# An antibody Fv against a bacterial CsbD family protein

The target, a bacterial CsbD family protein: MNAEILKGKWKEIKGEVKTKWGKLTDDDLTTVEGNEEKLLGLLQQRYGYARDKAEQDYKEFMDRYVKTDSTKR

The starting Fv, numbered sequentially along each chain: VH: QVQLQESGPGLVKPSETLSLTCSVSGGSISDYYLTWIRQPPGKGLEWVGYIVGVDNTYYNPSLKSRITISVAPSKNHFSLELTSMTAADTAVYYCARDSVDVPSLLTYWGQGTLVTVSS VL: DIVMTQSPVSLPVTPGEPASISCNSSQSLLTILGKNILDWYLQKPGQSPKLMIYLASERGFGVPDRFSGSGSGTDFTLKISRVEAEDVGVYYCMQTLKHPFTFGPGTRVDIK

Computed backbone of the complex, before any changes:
Amino acid sequence: MNAEILKGKWKEIKGEVKTKWGKLTDDDLTTVEGNEEKLLGLLQQRYGYARDKAEQDYKEFMDRYVKTDSTKR
Amino acid sequence: QVQLQESGPGLVKPSETLSLTCSVSGGSISDYYLTWIRQPPGKGLEWVGYIVGVDNTYYNPSLKSRITISVAPSKNHFSLELTSMTAADTAVYYCARDSVDVPSLLTYWGQGTLVTVSS
Amino acid sequence: DIVMTQSPVSLPVTPGEPASISCNSSQSLLTILGKNILDWYLQKPGQSPKLMIYLASERGFGVPDRFSGSGSGTDFTLKISRVEAEDVGVYYCMQTLKHPFTFGPGTRVDIK
């Protein structure tokens, strides 16, 4: 579900991703292109997280995005 | 081909500081996980810690206060300092780097260097 | 900390026969993305460890197809379909899911 939302709405989500994770560069975001595994890999590289922390933060971000998007409808 | 080589003293006196350097050739150290692993003679492998970038470090809690891992980007090196050495720190020390092609932390390994702690 | 255990401690083998090594973790290594964050390494006598399997089941670069990995969650297996003399050494599993990263204690594979 999160992977499909990220891929399908990348253009909308990308700005919030950059705001949340300021260490990601514009080139990083171009590389991601809505790919969940690439985003997680870059979070680990830029923040030095173990995989569990990267996945936890990503899940919390996507959960908030889904809530915010559904309330704006 | 990425190659890693450890260098440093083979003998360290008790209470002194170990300093090891890992030289990387055939590839970059920038934005890669740069890891130290050690192996006491006849025993298993122990993760010491890593650095990624210039300041994202994580150290094994059993050694945390004694470890410093740092990079020297201009030389394509990274280093381990381990303070207050004891006989329990006698081990072969390995450096390692990850790869963009294989999602594994320890894709490339150095040959290892034995460090003996002896009076 | 995630504790890794391996069995057997020592595995004497005859060339040409299959071999199987088990690894168990104290916590699940399965992520929300359906990946098991478990690697296998072989350390041949006098050498550095070499990556054999990553993500529990994917062969590392240049690893022969007689090696296979399987399992999920807390229980993992490395299999060698037909052991060769060059496969002798100590096999370690490792998790990199959570800090601190931890290895299993090793399984020594040796010729009978």

All structures and binding effects here are computed, not measured.

## Heavy CDR2 and light CDR3

When step 1 puts heavy Asn56 to Ile and light Leu97 to Gln into the starting design, the first reference, predicted affinity falls sharply. Asn56 hydrogen-bonds to the backbone of target Arg46, which isoleucine's side chain cannot do, and Leu97 rests against target Asp52. The variant cannot be placed reliably, so neither substitution can be singled out.

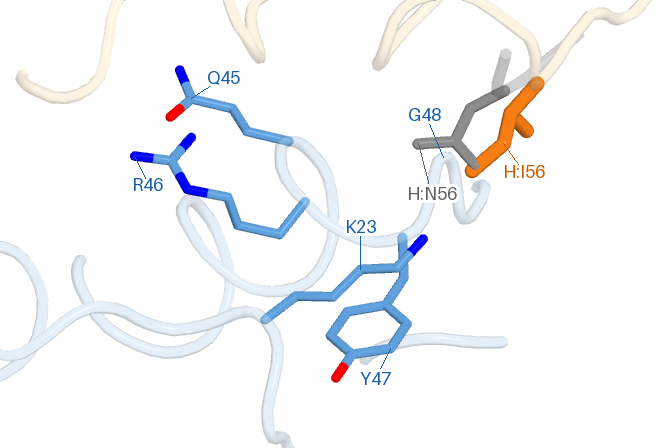
Heavy Asn56 to Ile near target Arg46, Tyr47 and Gly48, with the old side chain gray, the new one orange and the target blue. Only one of the repeated predictions is pictured each time, with dashes for its possible hydrogen bonds; the text follows the consensus of the predictions, so the two can differ.

In predicted binding, step 2 (heavy Asn56 to Glu, light Leu33 to Lys and light Leu97 to Gln) is a large setback. Leu33 lies against target Glu55, where lysine might seem complementary, but no dependable complex emerges to show such a pairing.

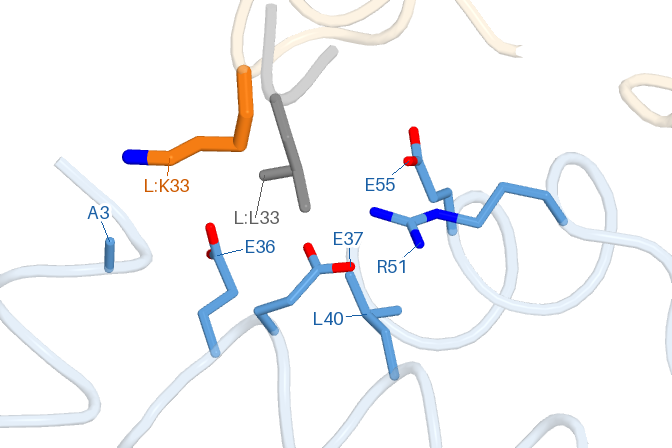
Light Leu33 to Lys, laid onto the earlier design's pose, near target Glu36, Glu37 and Glu55.

When step 3 introduces light Ile37 to Trp and light Leu97 to Glu, the modelled complex is weaker and its geometry uncertain. Tryptophan may crowd target Arg51, which Ile37 touches, and glutamate may repel target Asp52. The starting design remains the reference.

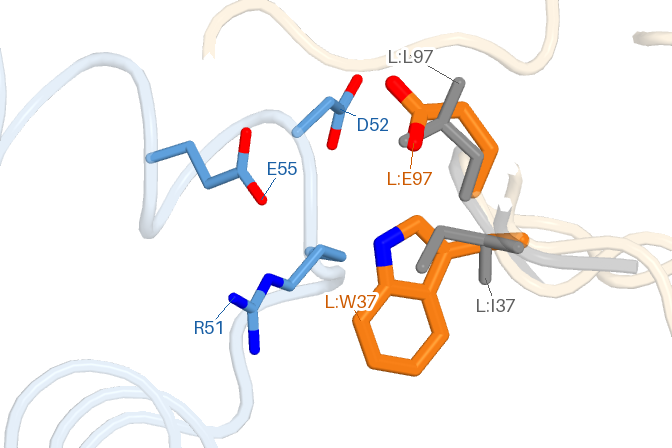
Light Leu97 to Glu and Ile37 to Trp beside target Arg51, Asp52 and Glu55.

## The CDR1 loops and their neighbours

With heavy Tyr33 to Lys and light Lys35 to Arg in step 4, predicted affinity rises greatly. Lys33 only grazes the target, giving up tyrosine's hydrogen bonds to the backbone of target Gln44 and Tyr49. However, where Lys35 had no lasting contact, Arg35 forms salt bridges with target Glu36 and Glu37, despite the nearby positive charge of target Arg51. These bridges, and a new bond from heavy Tyr58 to the backbone of target Tyr47, plausibly explain the gain. This variant becomes the reference.

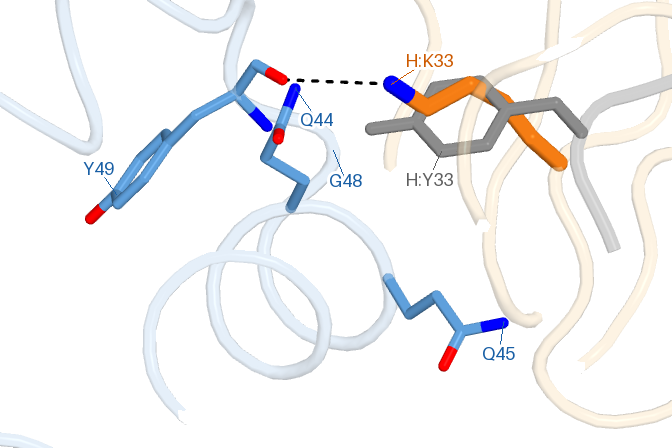
Heavy Tyr33 to Lys beside target Gln44, Gln45, Gly48 and Tyr49.

Step 5, heavy Pro103 to Tyr with light Phe101 to Tyr, is neither a gain nor a loss in predicted binding. Tyr103 trades proline's contact with target Gly41 and Gln45 for a hydrogen bond to the backbone of target Glu37, while Tyr101 still meets target Ala50. Neither is kept.

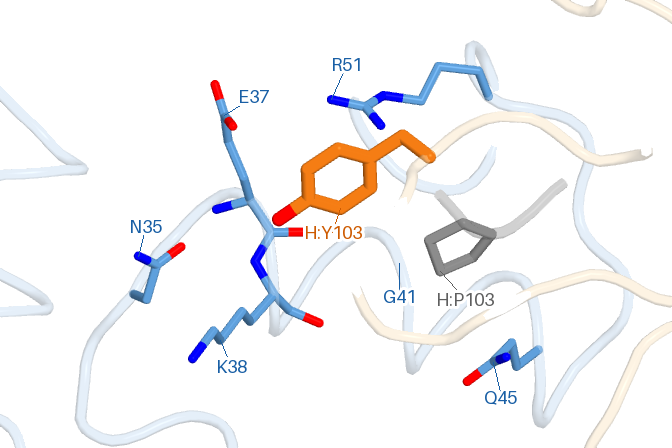
Heavy Pro103 to Tyr near target Glu37, Gly41 and Gln45.

When step 6 introduces heavy Tyr58 to Gly, light Ile32 to Gln and light His99 to Arg, the computed complex is much weaker. Glycine loses tyrosine's hold on target Tyr47 and Gly48, Gln32 keeps target Lys59 but loses Glu55, and Arg99 only brushes target Ala50. Both chains thus give up contact, and the reference stands.

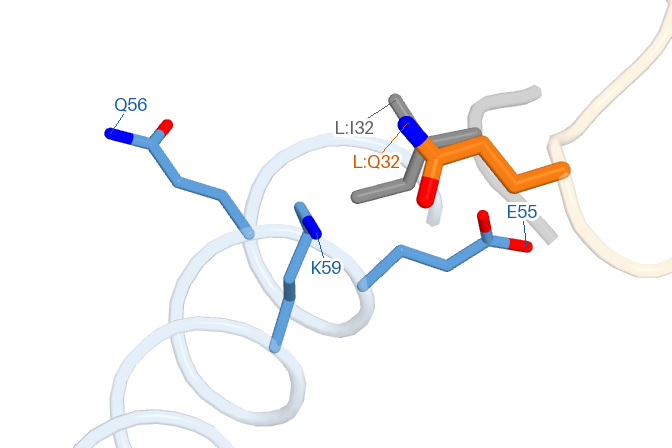
Light Ile32 to Gln beside target Glu55, Gln56 and Lys59.

## Heavy CDR2 around target Gly48

Putting heavy Tyr50 to Ile, heavy Asn56 to Gln and light Ile37 to Tyr into the binder in step 7 lowers predicted affinity steeply. No reliable structure results. Asn56 is only marginally engaged in the reference, so likelier causes are the loss of Tyr50's hydrogen bond to the backbone of target Gly48, or added bulk beside target Arg51.

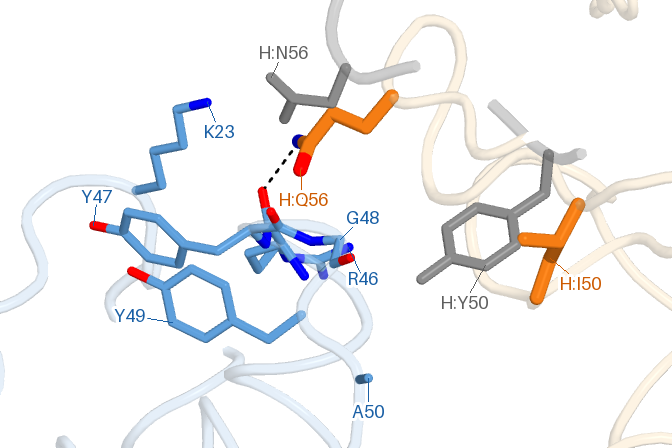
Heavy Asn56 to Gln and Tyr50 to Ile along target Arg46 to Ala50.

In modelled binding, step 8, heavy Val52 to Asn with heavy Ser104 to Thr, falls far behind the reference. Val52 sits against target Gly48, while Ser104 skims target Gln44. The new arrangement is unresolved, but a polar amide may suit valine's close nonpolar contact poorly.

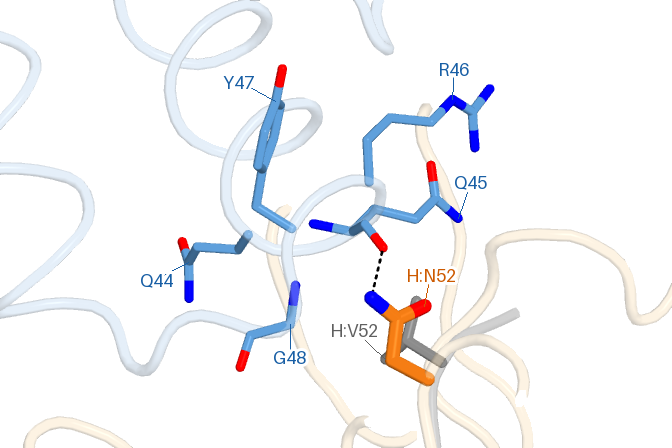
Heavy Val52 to Asn near target Gln45 and Gly48.

When step 9 introduces heavy Val52 to Phe, light Ile32 to Asp and light Arg35 to His, the predicted complex is much weaker, with no trustworthy geometry. Phenylalanine may be too large beside target Gly48, aspartate brings negative charge toward target Glu55, and mostly neutral histidine is unlikely to preserve arginine's salt bridges. The step 4 design remains the reference.

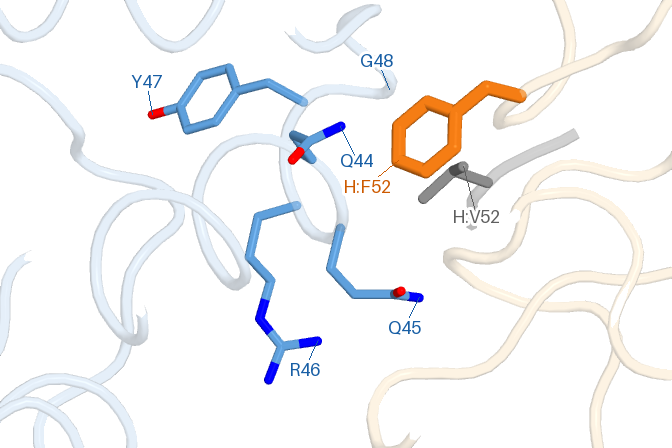
Heavy Val52 to Phe near target Gln45 and Gly48.

## The faces of the target helices

With heavy Lys33 to Ile, heavy Val54 to Ser and light Thr31 to Ser in step 10, predicted affinity rises. Ile33 settles against target Gln44 and Gln45, suggesting that a compact hydrocarbon fits there better than flexible lysine. Ser31 retains the hydrogen bond to target Glu55, and neighbouring light Ile32 gains a backbone bond to that residue. Heavy position 54 has no lasting contact before or after. All three substitutions enter the reference.

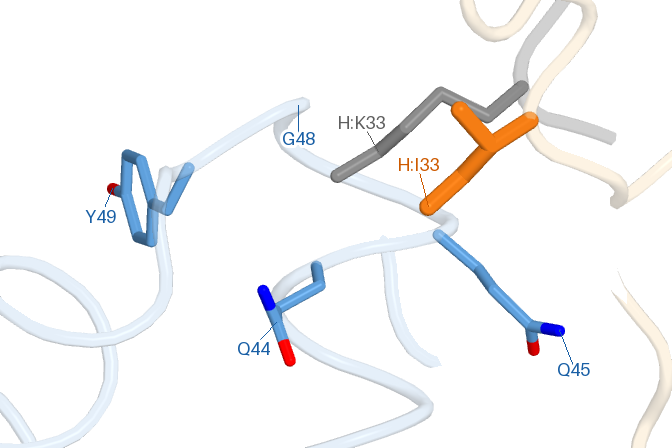
Heavy Lys33 to Ile beside target Gln44 and Gln45.

For computed binding, step 11, heavy Val100 to Leu with light Ile32 to Pro, improves on the reference. Valine scarcely reaches target Gln45, whereas the longer leucine covers target Gly41, Leu42 and Gln45. Pro32 gives up a backbone bond and contact with target Lys59, but lies along target Asp52, Glu55 and Gln56. Heavy Asp101 also gains a salt bridge to target Lys38. Fuller coverage of the helices probably helps, and both substitutions are carried forward.

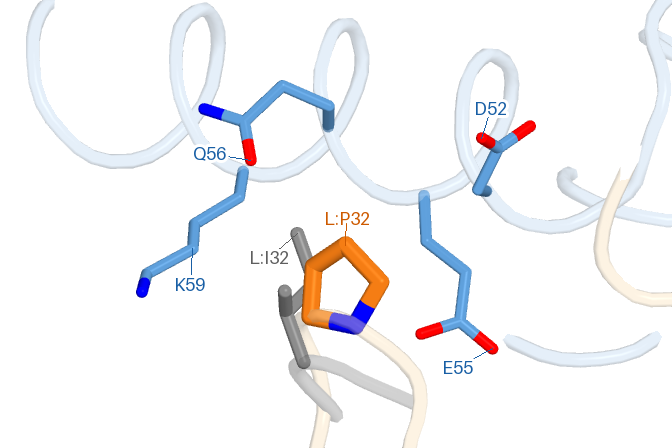
Light Ile32 to Pro beside target Asp52, Glu55, Gln56 and Lys59.

## The target loop and its flanks

When step 12 introduces heavy Tyr58 to Arg, heavy Asp101 to Glu and light Phe101 to Glu, the modelled complex is weaker. Arg58 still bonds to the target backbone, so the cost more likely lies with the glutamates: the heavy one loses the bridge to target Lys38, and the light one leaves target Ala50. None is kept.

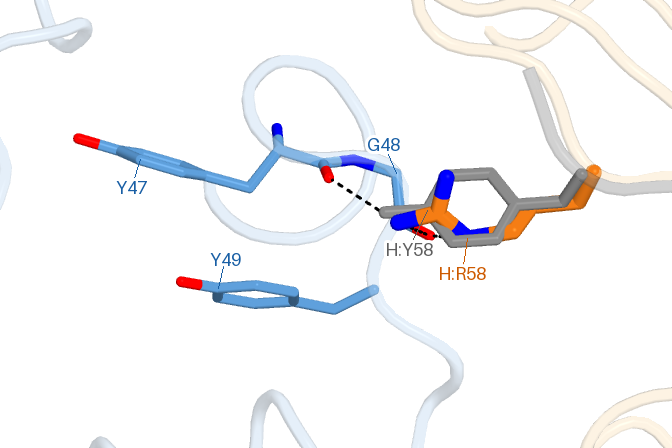
Heavy Tyr58 to Arg beside target Tyr47, Gly48 and Tyr49.

Putting heavy Tyr50 to Leu, heavy Tyr58 to Phe and light Leu33 to Lys into the binder in step 13 cuts predicted affinity sharply. Both tyrosines' hydrogen bonds to the target loop vanish. Lys33 gains salt bridges with target Glu36 and Glu37 but abandons target Tyr58 and Lys59. The new charge pairs apparently cannot offset these losses, and the variant is dropped.

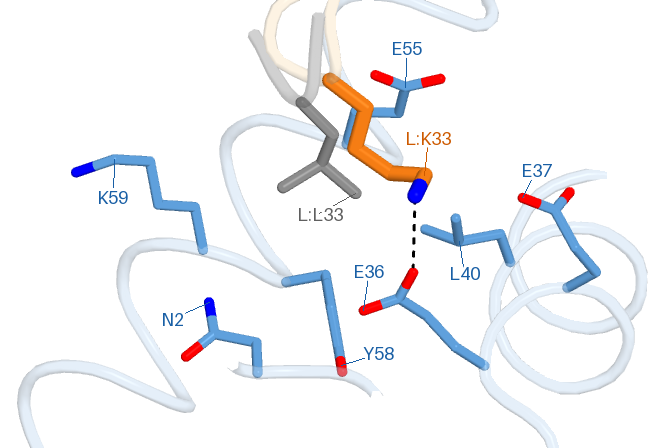
Light Leu33 to Lys among target Glu36, Glu37, Glu55, Tyr58 and Lys59.

In predicted binding, step 14 (heavy Ser99 to Asn, light Pro32 to His and light Ile37 to Gln) is a large retreat. Gln37 still touches target Arg51, and Asn99 loses only a faint contact. His32, however, exchanges proline's broad contact for a backbone bond to target Glu55, and the heavy chain loosens along target Leu42, Gln44 and Gln45, suggesting a shifted fit. The reference stands.

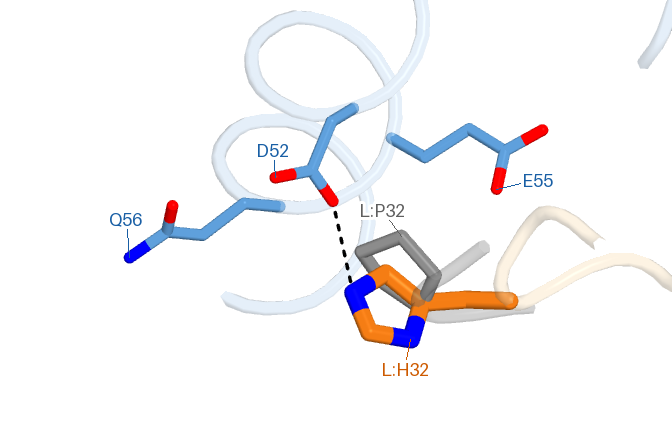
Light Pro32 to His beside target Asp52, Glu55 and Gln56.

When step 15 introduces heavy Asn56 to Ile and heavy Tyr58 to Gln, the computed complex is about as tight as before. Both hydrogen bonds to the backbone of target Tyr47 disappear, so they appear dispensable, perhaps because Ile56 now leans against that residue. The pair is not adopted.

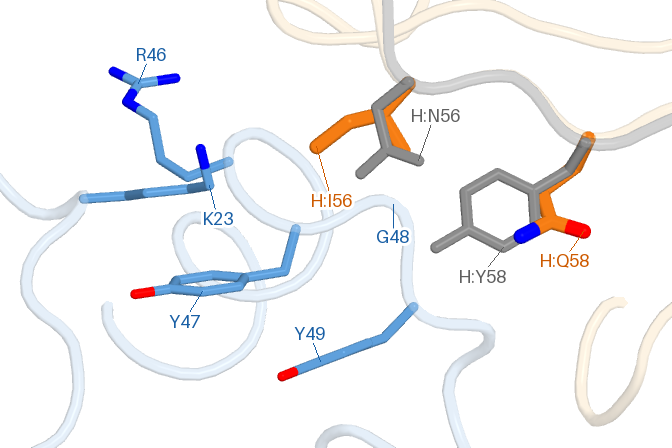
Heavy Asn56 to Ile and Tyr58 to Gln beside target Tyr47 and Gly48.

With heavy Val52 to Lys and light Thr96 to Trp in step 16, predicted affinity drops steeply, and the complex cannot be modelled reliably. Lysine may fit poorly in valine's place against target Gln45 and Gly48, or tryptophan may crowd target Arg51, which Thr96 only skirts.

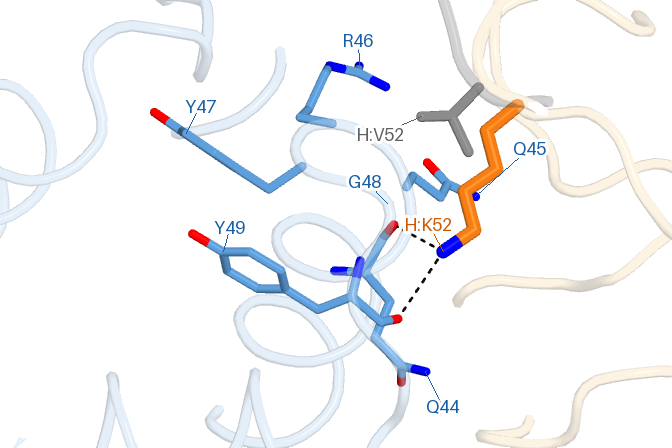
Heavy Val52 to Lys near target Gln45 and Gly48.

## The whole interface

The best design comes from step 11 and is predicted to bind far better than the start, with a confidently modelled interface. It carries heavy Ile33, Ser54 and Leu100 and light Ser31, Pro32 and Arg35.

Its sequence: VH: QVQLQESGPGLVKPSETLSLTCSVSGGSISDYILTWIRQPPGKGLEWVGYIVGSDNTYYNPSLKSRITISVAPSKNHFSLELTSMTAADTAVYYCARDSLDVPSLLTYWGQGTLVTVSS VL: DIVMTQSPVSLPVTPGEPASISCNSSQSLLSPLGRNILDWYLQKPGQSPKLMIYLASERGFGVPDRFSGSGSGTDFTLKISRVEAEDVGVYYCMQTLKHPFTFGPGTRVDIK

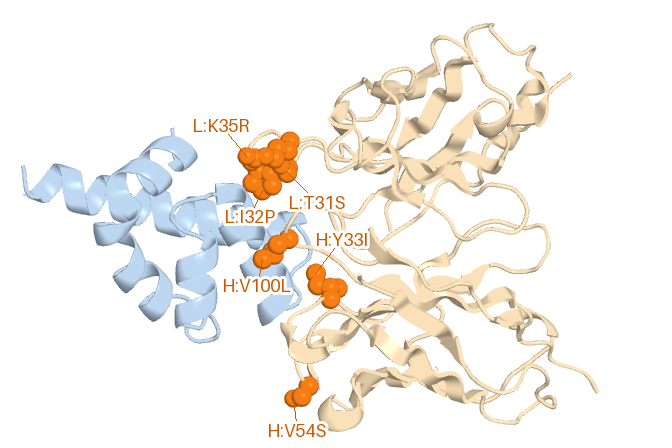
The final complex, target pale blue and binder pale orange, with side chains that differ from the start as orange spheres.

The predictions favor aliphatic side chains at heavy 33 and 100, covering the target helix from Gly41 to Gln45. Against the target loop they favor heavy Tyr50 as a backbone hydrogen-bond partner, small nonpolar heavy Val52, and an aromatic ring at light 101. Along target Arg51 to Lys59, they favor a hydroxyl at light 31, proline at light 32, and aliphatic light Leu33, Ile37 and Leu97. Charge appears useful where it meets a partner: light Arg35 with target Glu36 and Glu37, heavy Asp101 with target Lys38, and heavy Asp31 with target Arg46.

Heavy 56 and 58 tolerate some change. The predictions argue against removing the heavy Tyr50 hydroxyl, placing polar or bulky residues at heavy 52, or making the light chain's nonpolar contacts polar or charged. Because every step combines substitutions, each of these preferences remains an inference.